Side-chain substitutions in a minibinder against a hydrogenase maturation protease

The target is a hydrogenase maturation protease, a type of enzyme that trims the large subunit of nickel-iron hydrogenases. The binding site is made mostly of loops, including a hydrophobic patch of leucine, methionine and phenylalanine, with a few helical residues alongside.

Target sequence: MGCVNGMIKAIGIGNRLMMDDGIAIEILENLKNNLESMGIQVIIGETDFQSCFHQLKEDDFVIILDAAYSGKAAGSIHLYNLEEVITTYGETGFQHDMSIFDLMRLYSNPLRGCLIGIEAAEAGFGCELSEALKGVFNEICLEVERIICEKVRWFSGYVK

Starting binder, 76 residues: GRPSPAALIQKAGEAAARRVQIQRELERIMKAYLDYKATGGDRETLIRLVQAQMDVLPKSSFEYKALRALLRELQA

Predicted structure:
């Protein structure tokens, strides 16, 4: 028995009503069938971070997708170890109420996984992505899928 | 001192409930906005909805700033 008893879970957080802040949700909806065929549970969390958090188990490998606001090129992809984000990134560019990361910190056990950040071009009131992100959406989805597939192979090879 | 785990869980639940209420009002505003964009009518009702929601949001919040930008567009 080298395999964990949990699942690989991909969680999209953000707000569909705020343009590029919905990018993670759009990506996961696009990839959902492919990811589920690989045994990955896809959770479209949106802004309901408490419900997302309560679906997680200690043995899960958790992949969180979210928009990034770091001033880099729109659509660029940032990959972080989840434990690193939880422990060293106390305040982030998500200038809002409590987040799923706040809950992860409160419950003490570090979850295994990663954060995939997608650099936003524009965030404002609107239910469509910015033109900049629309233009590169398929490229973003391909790269995110590639990253997730590599994590699945790493996680599955862990038992070999 | 430090809050108990139960107190922190209660605080998280209250924050989640506030988030749900905010999201519901944003959905109402989005529906009104899409109707306005499609028909060109009832601009004044949309302005009132936006202003009302801004009045109850923290001015530093992402939602407030986004609605402020929308309000400027509607009043231009």
């Amino acid at each position: 028995m080298g395999c964990v008893n949990g699942m690989i879970k991909a969680i999209g957080i953000g707000n569909r009503l705020m343009m590029d802040d919905g990018i993670a949700i759009e990506i996961l909806e696009n990839l959902k069938n492919n990811l589920e065929s690989m045994g990955i549970q896809v959770i479209i969390g949106e802004t309901d971070f408490q419900s997302c958090f309560h679906q997680l188990k200690e043995d899960d490998f958790v992949i969180i997708l979210d928009a990034a606001y770091s001033g880099k090129a729109a659509g660029s992809i940032h990959l972080y170890n989840l434990e690193e984000v939880i422990t060293t990134y106390g305040e982030t560019g998500f200038q809002h109420d409590m987040s799923i990361f706040d809950l992860m910190r409160l419950y003490s056990n570090p979850l295994r996984g990663c954060l995939i950040g997608i650099e936003a071009a524009e965030a404002g009131f609107g239910c469509e992505l910015s033109e900049a992100l629309k233009g590169v959406f398929n490229e973003i989805c391909l790269e995110v899928e590639r990253i997730i597939c590599e994590k699945v192979r790493w996680f599955s090879g862990y038992v070999k | 001192g430090r809050p108990s785990p139960a107190a922190l869980i209660q605080k998280a639940g209250e924050a989640a409930a506030r988030r749900v209420q905010i999201q519901r009002e944003l959905e109402r505003i989005m529906k009104a906005y899409l109707d306005y964009k499609a028909t060109g009518g009832d601009r004044e009702t949309l302005i009132r909805l936006v202003q009302a929601q801004m009045d109850v949001l923290p001015k530093s919040s992402f939602e407030y700033k986004a609605l402020r930008a929308l309000l400027r567009e509607l009043q231009a």

The binder's first helix runs from the target's Leu106 and Tyr107, past Met98, Asp97 and Asn15, to Met18 and Phe125, where its third helix joins the interface. All structures and binding outcomes here come from computation, and none has been measured. Each mutant is compared with the parent, the best design up to that point.

The first mutant has alanine in place of Gly13, which grazes the target's Gln50, and isoleucine in place of Gln23, which hydrogen-bonds to the target's Asn15. The predicted effect is strongly negative, and no reliable binding pose emerges. Isoleucine's side chain cannot form that hydrogen bond, a plausible cause, though the added methyl group at position 13 may also matter.

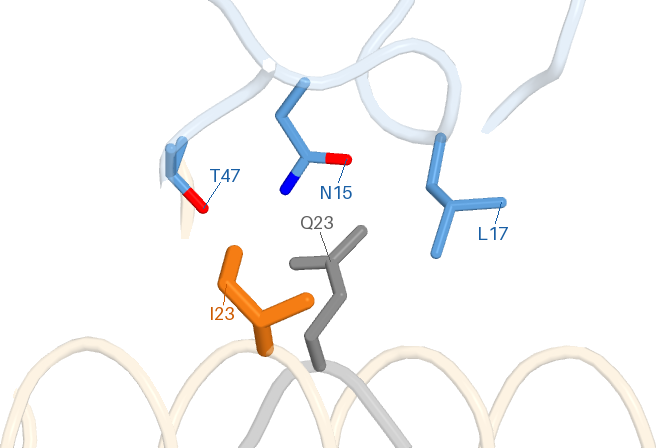
Isoleucine (orange) in place of Gln23 (gray), with the target's Asn15, Leu17 and Thr47 in blue. The close-ups each come from a single predicted structure, whose polar contacts are dashed; the description keeps to bonds found in a majority of the models.

On the third helix, methionine goes in place of Glu63, which rests on the target's Met18, and histidine in place of Ala66, which lies against the target's Met18, Gly124 and Phe125. The modelled interface deteriorates sharply, leaving the binder's placement uncertain. A polar ring may not fit where a methyl group sat so snugly.

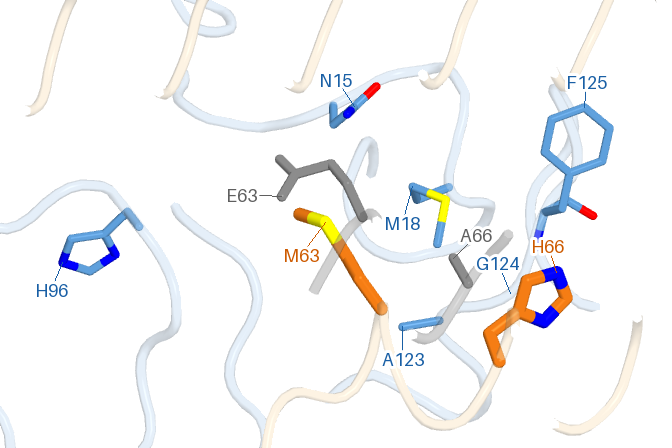
Methionine in place of Glu63 and histidine in place of Ala66, near the target's Met18, Gly124 and Phe125.

The next mutant carries valine in place of Ile9, which contacts the target's Tyr107, and methionine in place of Leu26, which contacts the target's Met18 and Phe125. It is disfavored by the calculation. Val9 still reaches Tyr107, but Met26 keeps only Phe125, and the salt bridge from binder Arg19 to target Asp97 disappears. Even conservative hydrophobic exchanges seem able to loosen the fit.

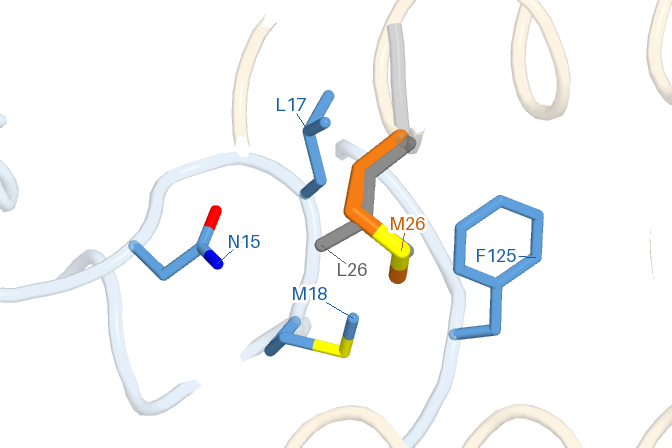
Methionine in place of Leu26, with the target's Leu17, Met18 and Phe125.

Histidine in place of Gln23, the partner of the target's Asn15, is combined with proline in place of Ile29, which leans on the target's Phe125. The calculation disfavors the pair heavily and settles on no dependable pose. Proline lacks the backbone hydrogen that a helix needs and probably distorts the first helix, so this says little about histidine.

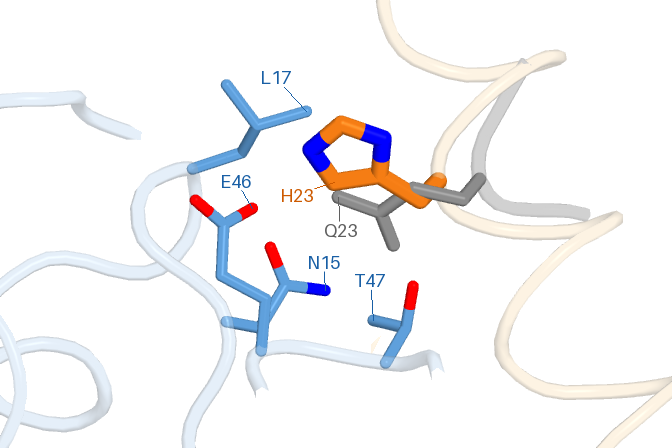
Histidine in place of Gln23, beside the target's Asn15, Glu46 and Thr47.

Another mutant puts leucine in place of Gln23 and phenylalanine in place of Leu26, altering the binder's contacts with the target's Asn15 and with its Met18 and Phe125. The predicted effect is negative, and the pose is too uncertain to read. Either the missing amide or the larger, more rigid ring could be responsible.

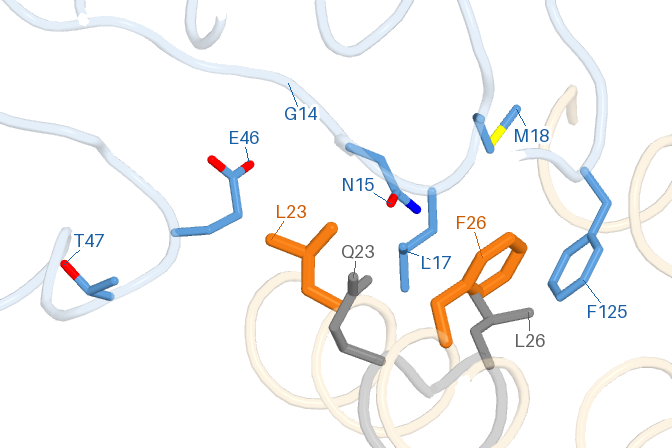
Leucine in place of Gln23 and phenylalanine in place of Leu26, near the target's Asn15, Met18 and Phe125.

Phenylalanine in place of Gly13, at the edge of the target's Gln50, comes with methionine in place of Leu26, over the target's Met18 and Phe125. Here the modelled interface deteriorates severely, with no trustworthy pose. Met26 allowed a defined complex when paired with Val9, so suspicion falls on the ring at position 13, which may lack room.

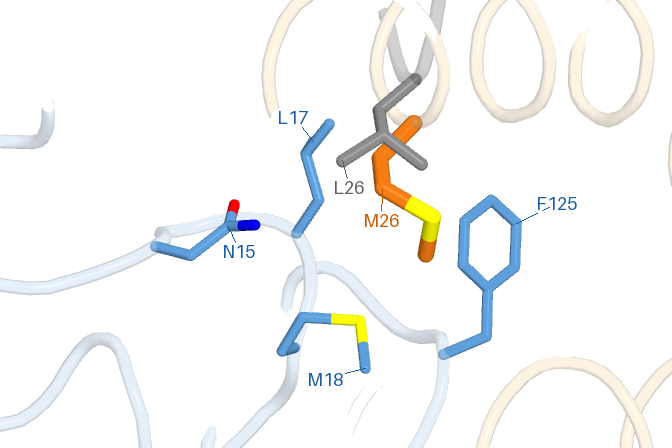
Methionine in place of Leu26, shown with the target's Asn15, Met18 and Phe125.

Serine goes in place of both Ala12, which touches the target's Met98, and Ala15, which brushes the target's Phe49, Asp97 and Met98. This mutant is disfavored. The binder shifts: Ser12 has no consistent partner, Ser15 only skims Asp97, and binder Leu8 leaves target Leu106. Hydroxyl groups probably suit this greasy surface poorly, and serine also supports a helix less well than alanine.

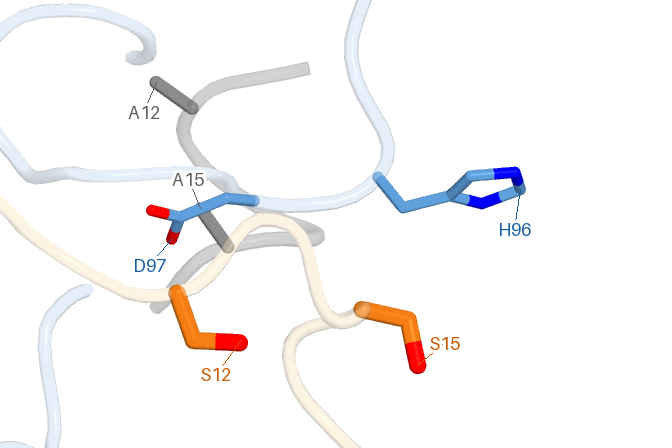
Serines in place of Ala12 and Ala15 near the target's His96 and Asp97, with the parent overlaid on the mutant's pose.

The following mutant has phenylalanine in place of Ala12, beside the target's Met98, and asparagine in place of Phe62, which covers the target's Met18, Asp21 and Ala123. The predicted effect is negative. Phe12 reaches the target's Leu103 as well as Met98, but Asn62 makes only glancing contacts and the binder's Arg19 loses its salt bridge. The losses may outweigh any gain at position 12.

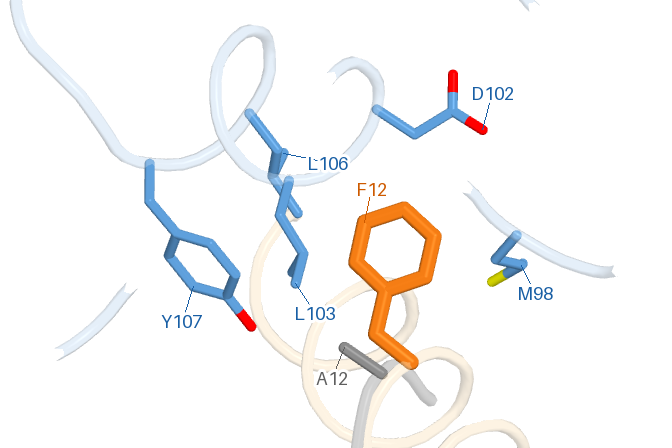
Phenylalanine in place of Ala12, with the target's Met98, Leu103 and Leu106.

Phenylalanine in place of Leu26, which sits on the target's Met18 and Phe125, is paired with lysine in place of Glu27, which just reaches the target's Leu17. The calculation strongly disfavors them. As with the earlier Phe26 mutant, there is no credible pose, which suggests a poorly fitting ring, although the charge reversal could contribute.

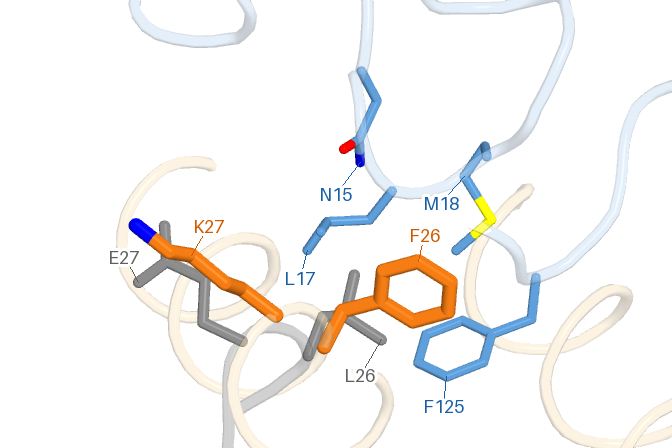
Phenylalanine in place of Leu26 and lysine in place of Glu27, overlaid on the parent's pose near the target's Leu17, Met18 and Phe125.

At the binder's N-terminus, serine goes in place of Gly1 and proline in place of Ser4, neither of which has a lasting target contact. The modelled interface improves, and this mutant becomes the parent. Ser1 remains free, while Pro4 settles against the target's Leu106 and Tyr107. Proline is the likelier contributor, since it offers a nonpolar ring and can stiffen the loop leading into the helix.

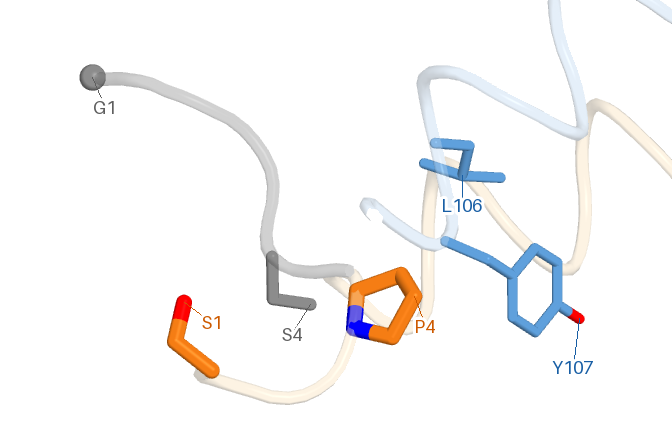
Serine in place of Gly1 and proline in place of Ser4, with the target's Leu106 and Tyr107 and the parent overlaid on the mutant's pose.

The next substitutions are proline in place of Glu63, which contacts the target's Met18, and tryptophan in place of Tyr64, which has no regular target partner. Their predicted effect is negative. Pro63 hardly reaches Met18, Trp64 gains nothing, and the binder's Arg19 again parts from the target's Asp97. Proline may disturb the start of the third helix.

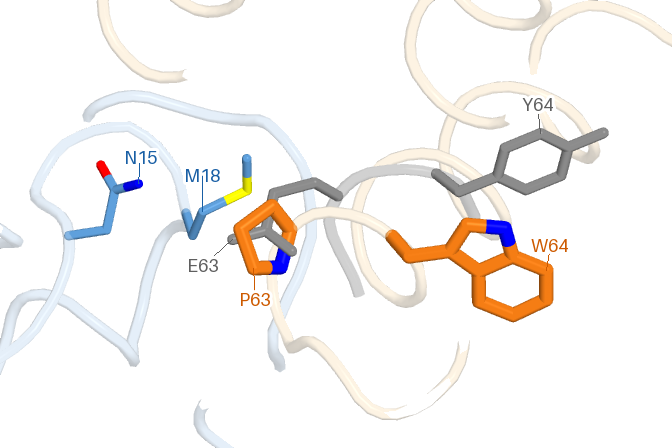
Proline in place of Glu63 and tryptophan in place of Tyr64, with the target's Asn15 and Met18.

Aspartate in place of Pro58, a loop residue without a stable target contact, accompanies methionine in place of Phe62, which in this parent rests on the target's Tyr69. The calculation favors the mutant, and both substitutions carry forward. Asp58 has no partner here, but Met62 spans the target's Met18, Asp21, Tyr69 and Ala123, although binder Ala12 slips off target Met98. A flexible hydrophobic chain may follow this surface better than a flat ring.

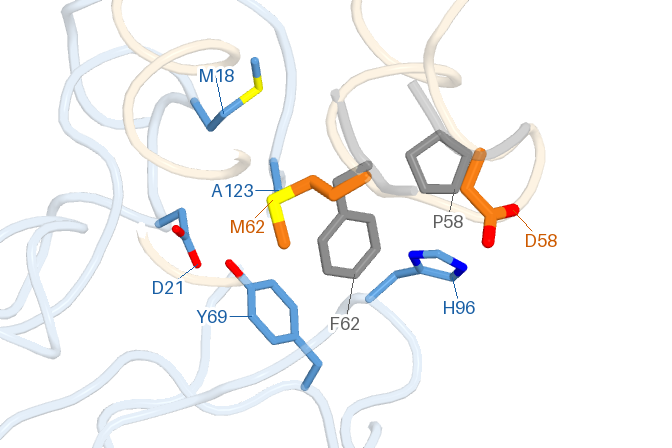
Aspartate in place of Pro58 and methionine in place of Phe62, with the target's Met18, Asp21, Tyr69, His96 and Ala123.

Glutamate goes in place of Pro4, which lies on the target's Leu106 and Tyr107, and alanine in place of Met30, which extends across the target's Leu17, Phe125, Gly126 and Cys127. The modelled interface deteriorates greatly. Glu4 finds no steady partner and Ala30 retains only Phe125. The binder gives up hydrophobic contact at both ends of the site, which likely explains the size of the drop.

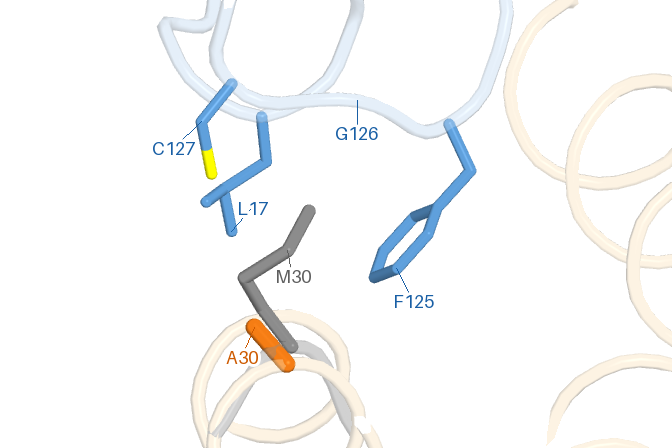
Alanine in place of Met30, with the target's Leu17, Phe125, Gly126 and Cys127.

A further mutant has aspartate in place of Glu27, now against the target's Leu17, and glutamate in place of Leu70, against the target's Phe125. It is heavily disfavored, and its docking is unresolved. Burying a carboxylate beside an aromatic ring is probably costly, and aspartate is also a poorer helix former than glutamate.

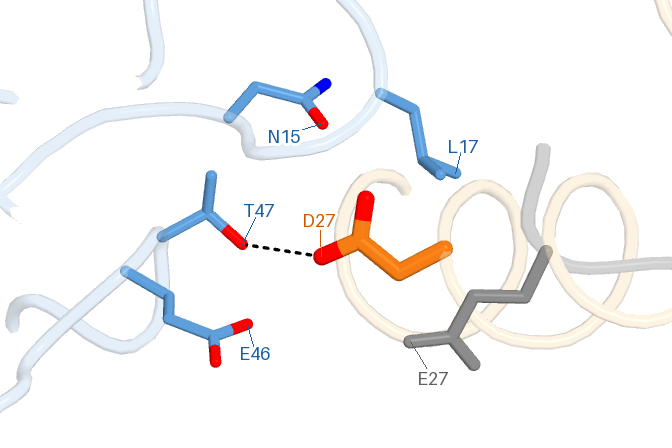
Aspartate in place of Glu27, near the target's Leu17, Glu46 and Thr47.

Valine is tried in place of Lys11, which grazes the target's Phe94, and in place of Met30, which spans the target's Leu17 and Phe125 to Cys127. The predicted effect is very negative, with no convincing pose. Like alanine, valine lacks methionine's reach, and two beta-branched residues may also weaken the helix.

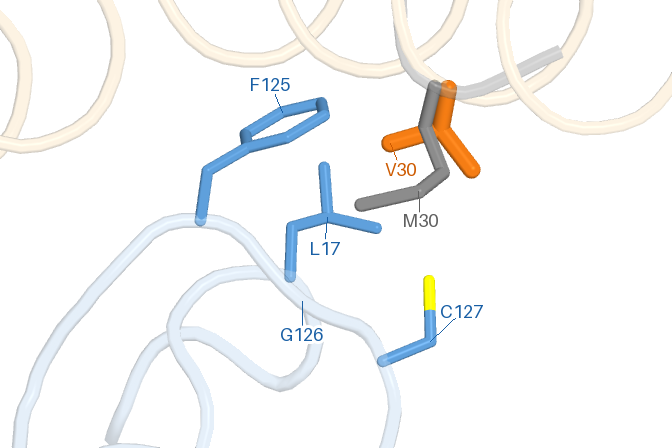
Valine in place of Met30, beside the target's Leu17, Phe125, Gly126 and Cys127.

Leucine goes in place of Ala15, which contacts the target's Met98, and in place of Gln23, still hydrogen-bonded to the target's Asn15. The modelled interface deteriorates. Leu15 keeps Met98, but Leu23 only brushes its neighbors. Binder Arg19 trades packing on target Thr47 for a hydrogen bond to the Met98 backbone, and binder Glu63 leaves target Met18. New contacts from binder Ala12 and Val20 apparently do not make up for these losses and the missing amide.

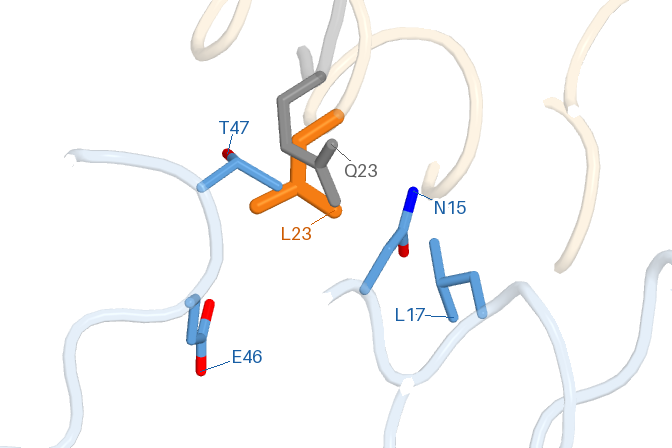
Leucine in place of Gln23, with the target's Asn15, Leu17, Glu46 and Thr47.

Valine in place of Arg18, which has no persistent target contact, joins tryptophan in place of Leu26, here resting on the target's Met18. The calculation disfavors the combination. Val18 stays uninvolved, while Trp26 touches the target's Leu17, Met18 and Phe125. However, binder Met62 loses target Asp21 and Ala123, binder Arg19 loses target Thr47, and binder Glu27 approaches the like-charged target Glu46. The large ring seems to gain contacts by displacing others.

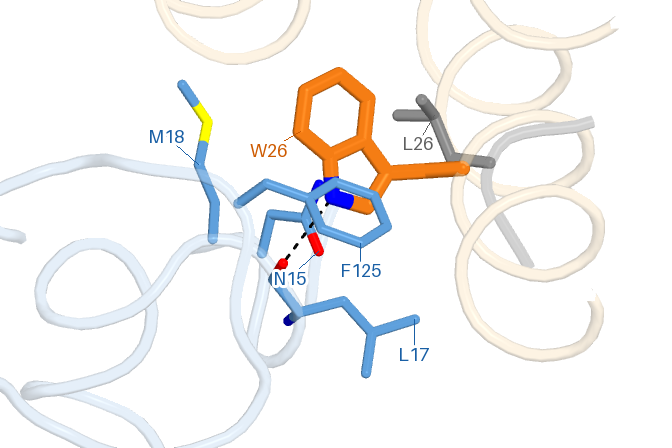
Tryptophan in place of Leu26, with the target's Leu17, Met18 and Phe125.

Another mutant has leucine in place of Pro3, which makes no regular target contact, and isoleucine in place of Ala12, now only skimming the target's Phe94, Met98 and Leu103. The predicted effect is positive, and both are kept. Leu3 stays free, whereas Ile12 sits against Met98 and Leu103, plausibly filling a hydrophobic space that alanine left open. Binder Asp58 also meets target His96, while binder Ala16 leaves target Phe49.

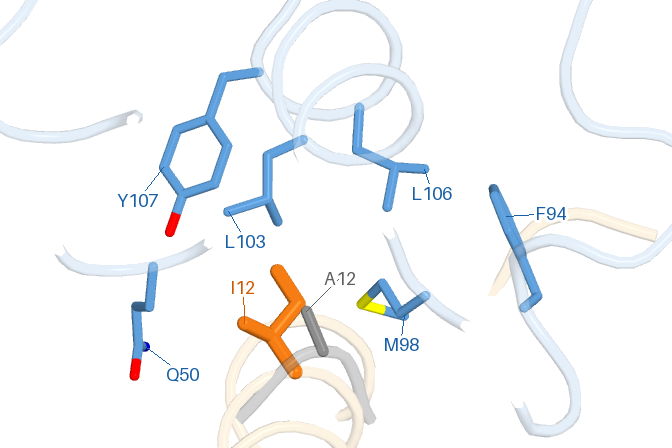
Isoleucine in place of Ala12, with the target's Phe94, Met98 and Leu103.

This mutant is the best design overall, carrying Ser1, Leu3, Pro4, Ile12, Asp58 and Met62. The calculation favors it strongly over the starting binder and models its interface with confidence.

Final binder: SRLPPAALIQKIGEAAARRVQIQRELERIMKAYLDYKATGGDRETLIRLVQAQMDVLDKSSMEYKALRALLRELQA

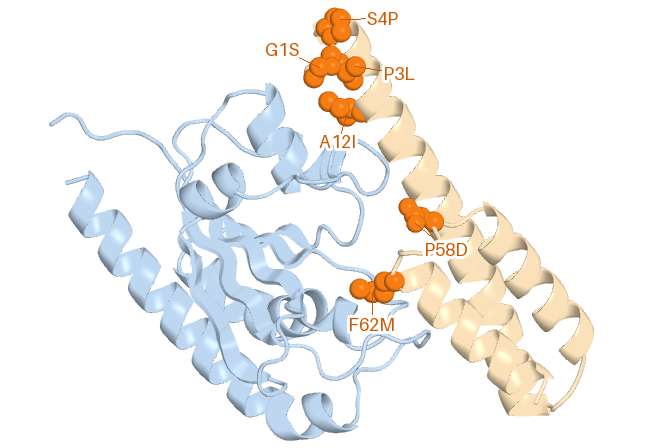
The final complex, with the target in pale blue, the binder in pale orange and the side chains that differ from the start as orange spheres.

Because the substitutions came in pairs, preferences at single positions remain inferences. The predictions favor close hydrophobic packing around the target's Met18 and Phe125. On the binder, that means leucine at 26, a long methionine at 30, a flexible methionine at 62 and a small alanine at 66, supported by Ile29, Tyr33, Leu67 and Leu70. Toward the other end, they favor isoleucine at 12 against the target's Met98 and Leu103, with binder Leu8 on target Leu106. Proline at 4 belongs to a favored pair, though its contacts are not evident in the final model.

Between these patches, the predictions favor specific polar partners: binder Gln23 for target Asn15 and binder Arg19 for target Asp97. In the final model, binder Asp58 adds a hydrogen bond to target His96. The calculation disfavors every mutant that replaces Gly13, Gln23 or Leu26, shortens Met30, puts proline within a helix, or brings a polar or charged side chain to positions 12, 62, 66 or 70.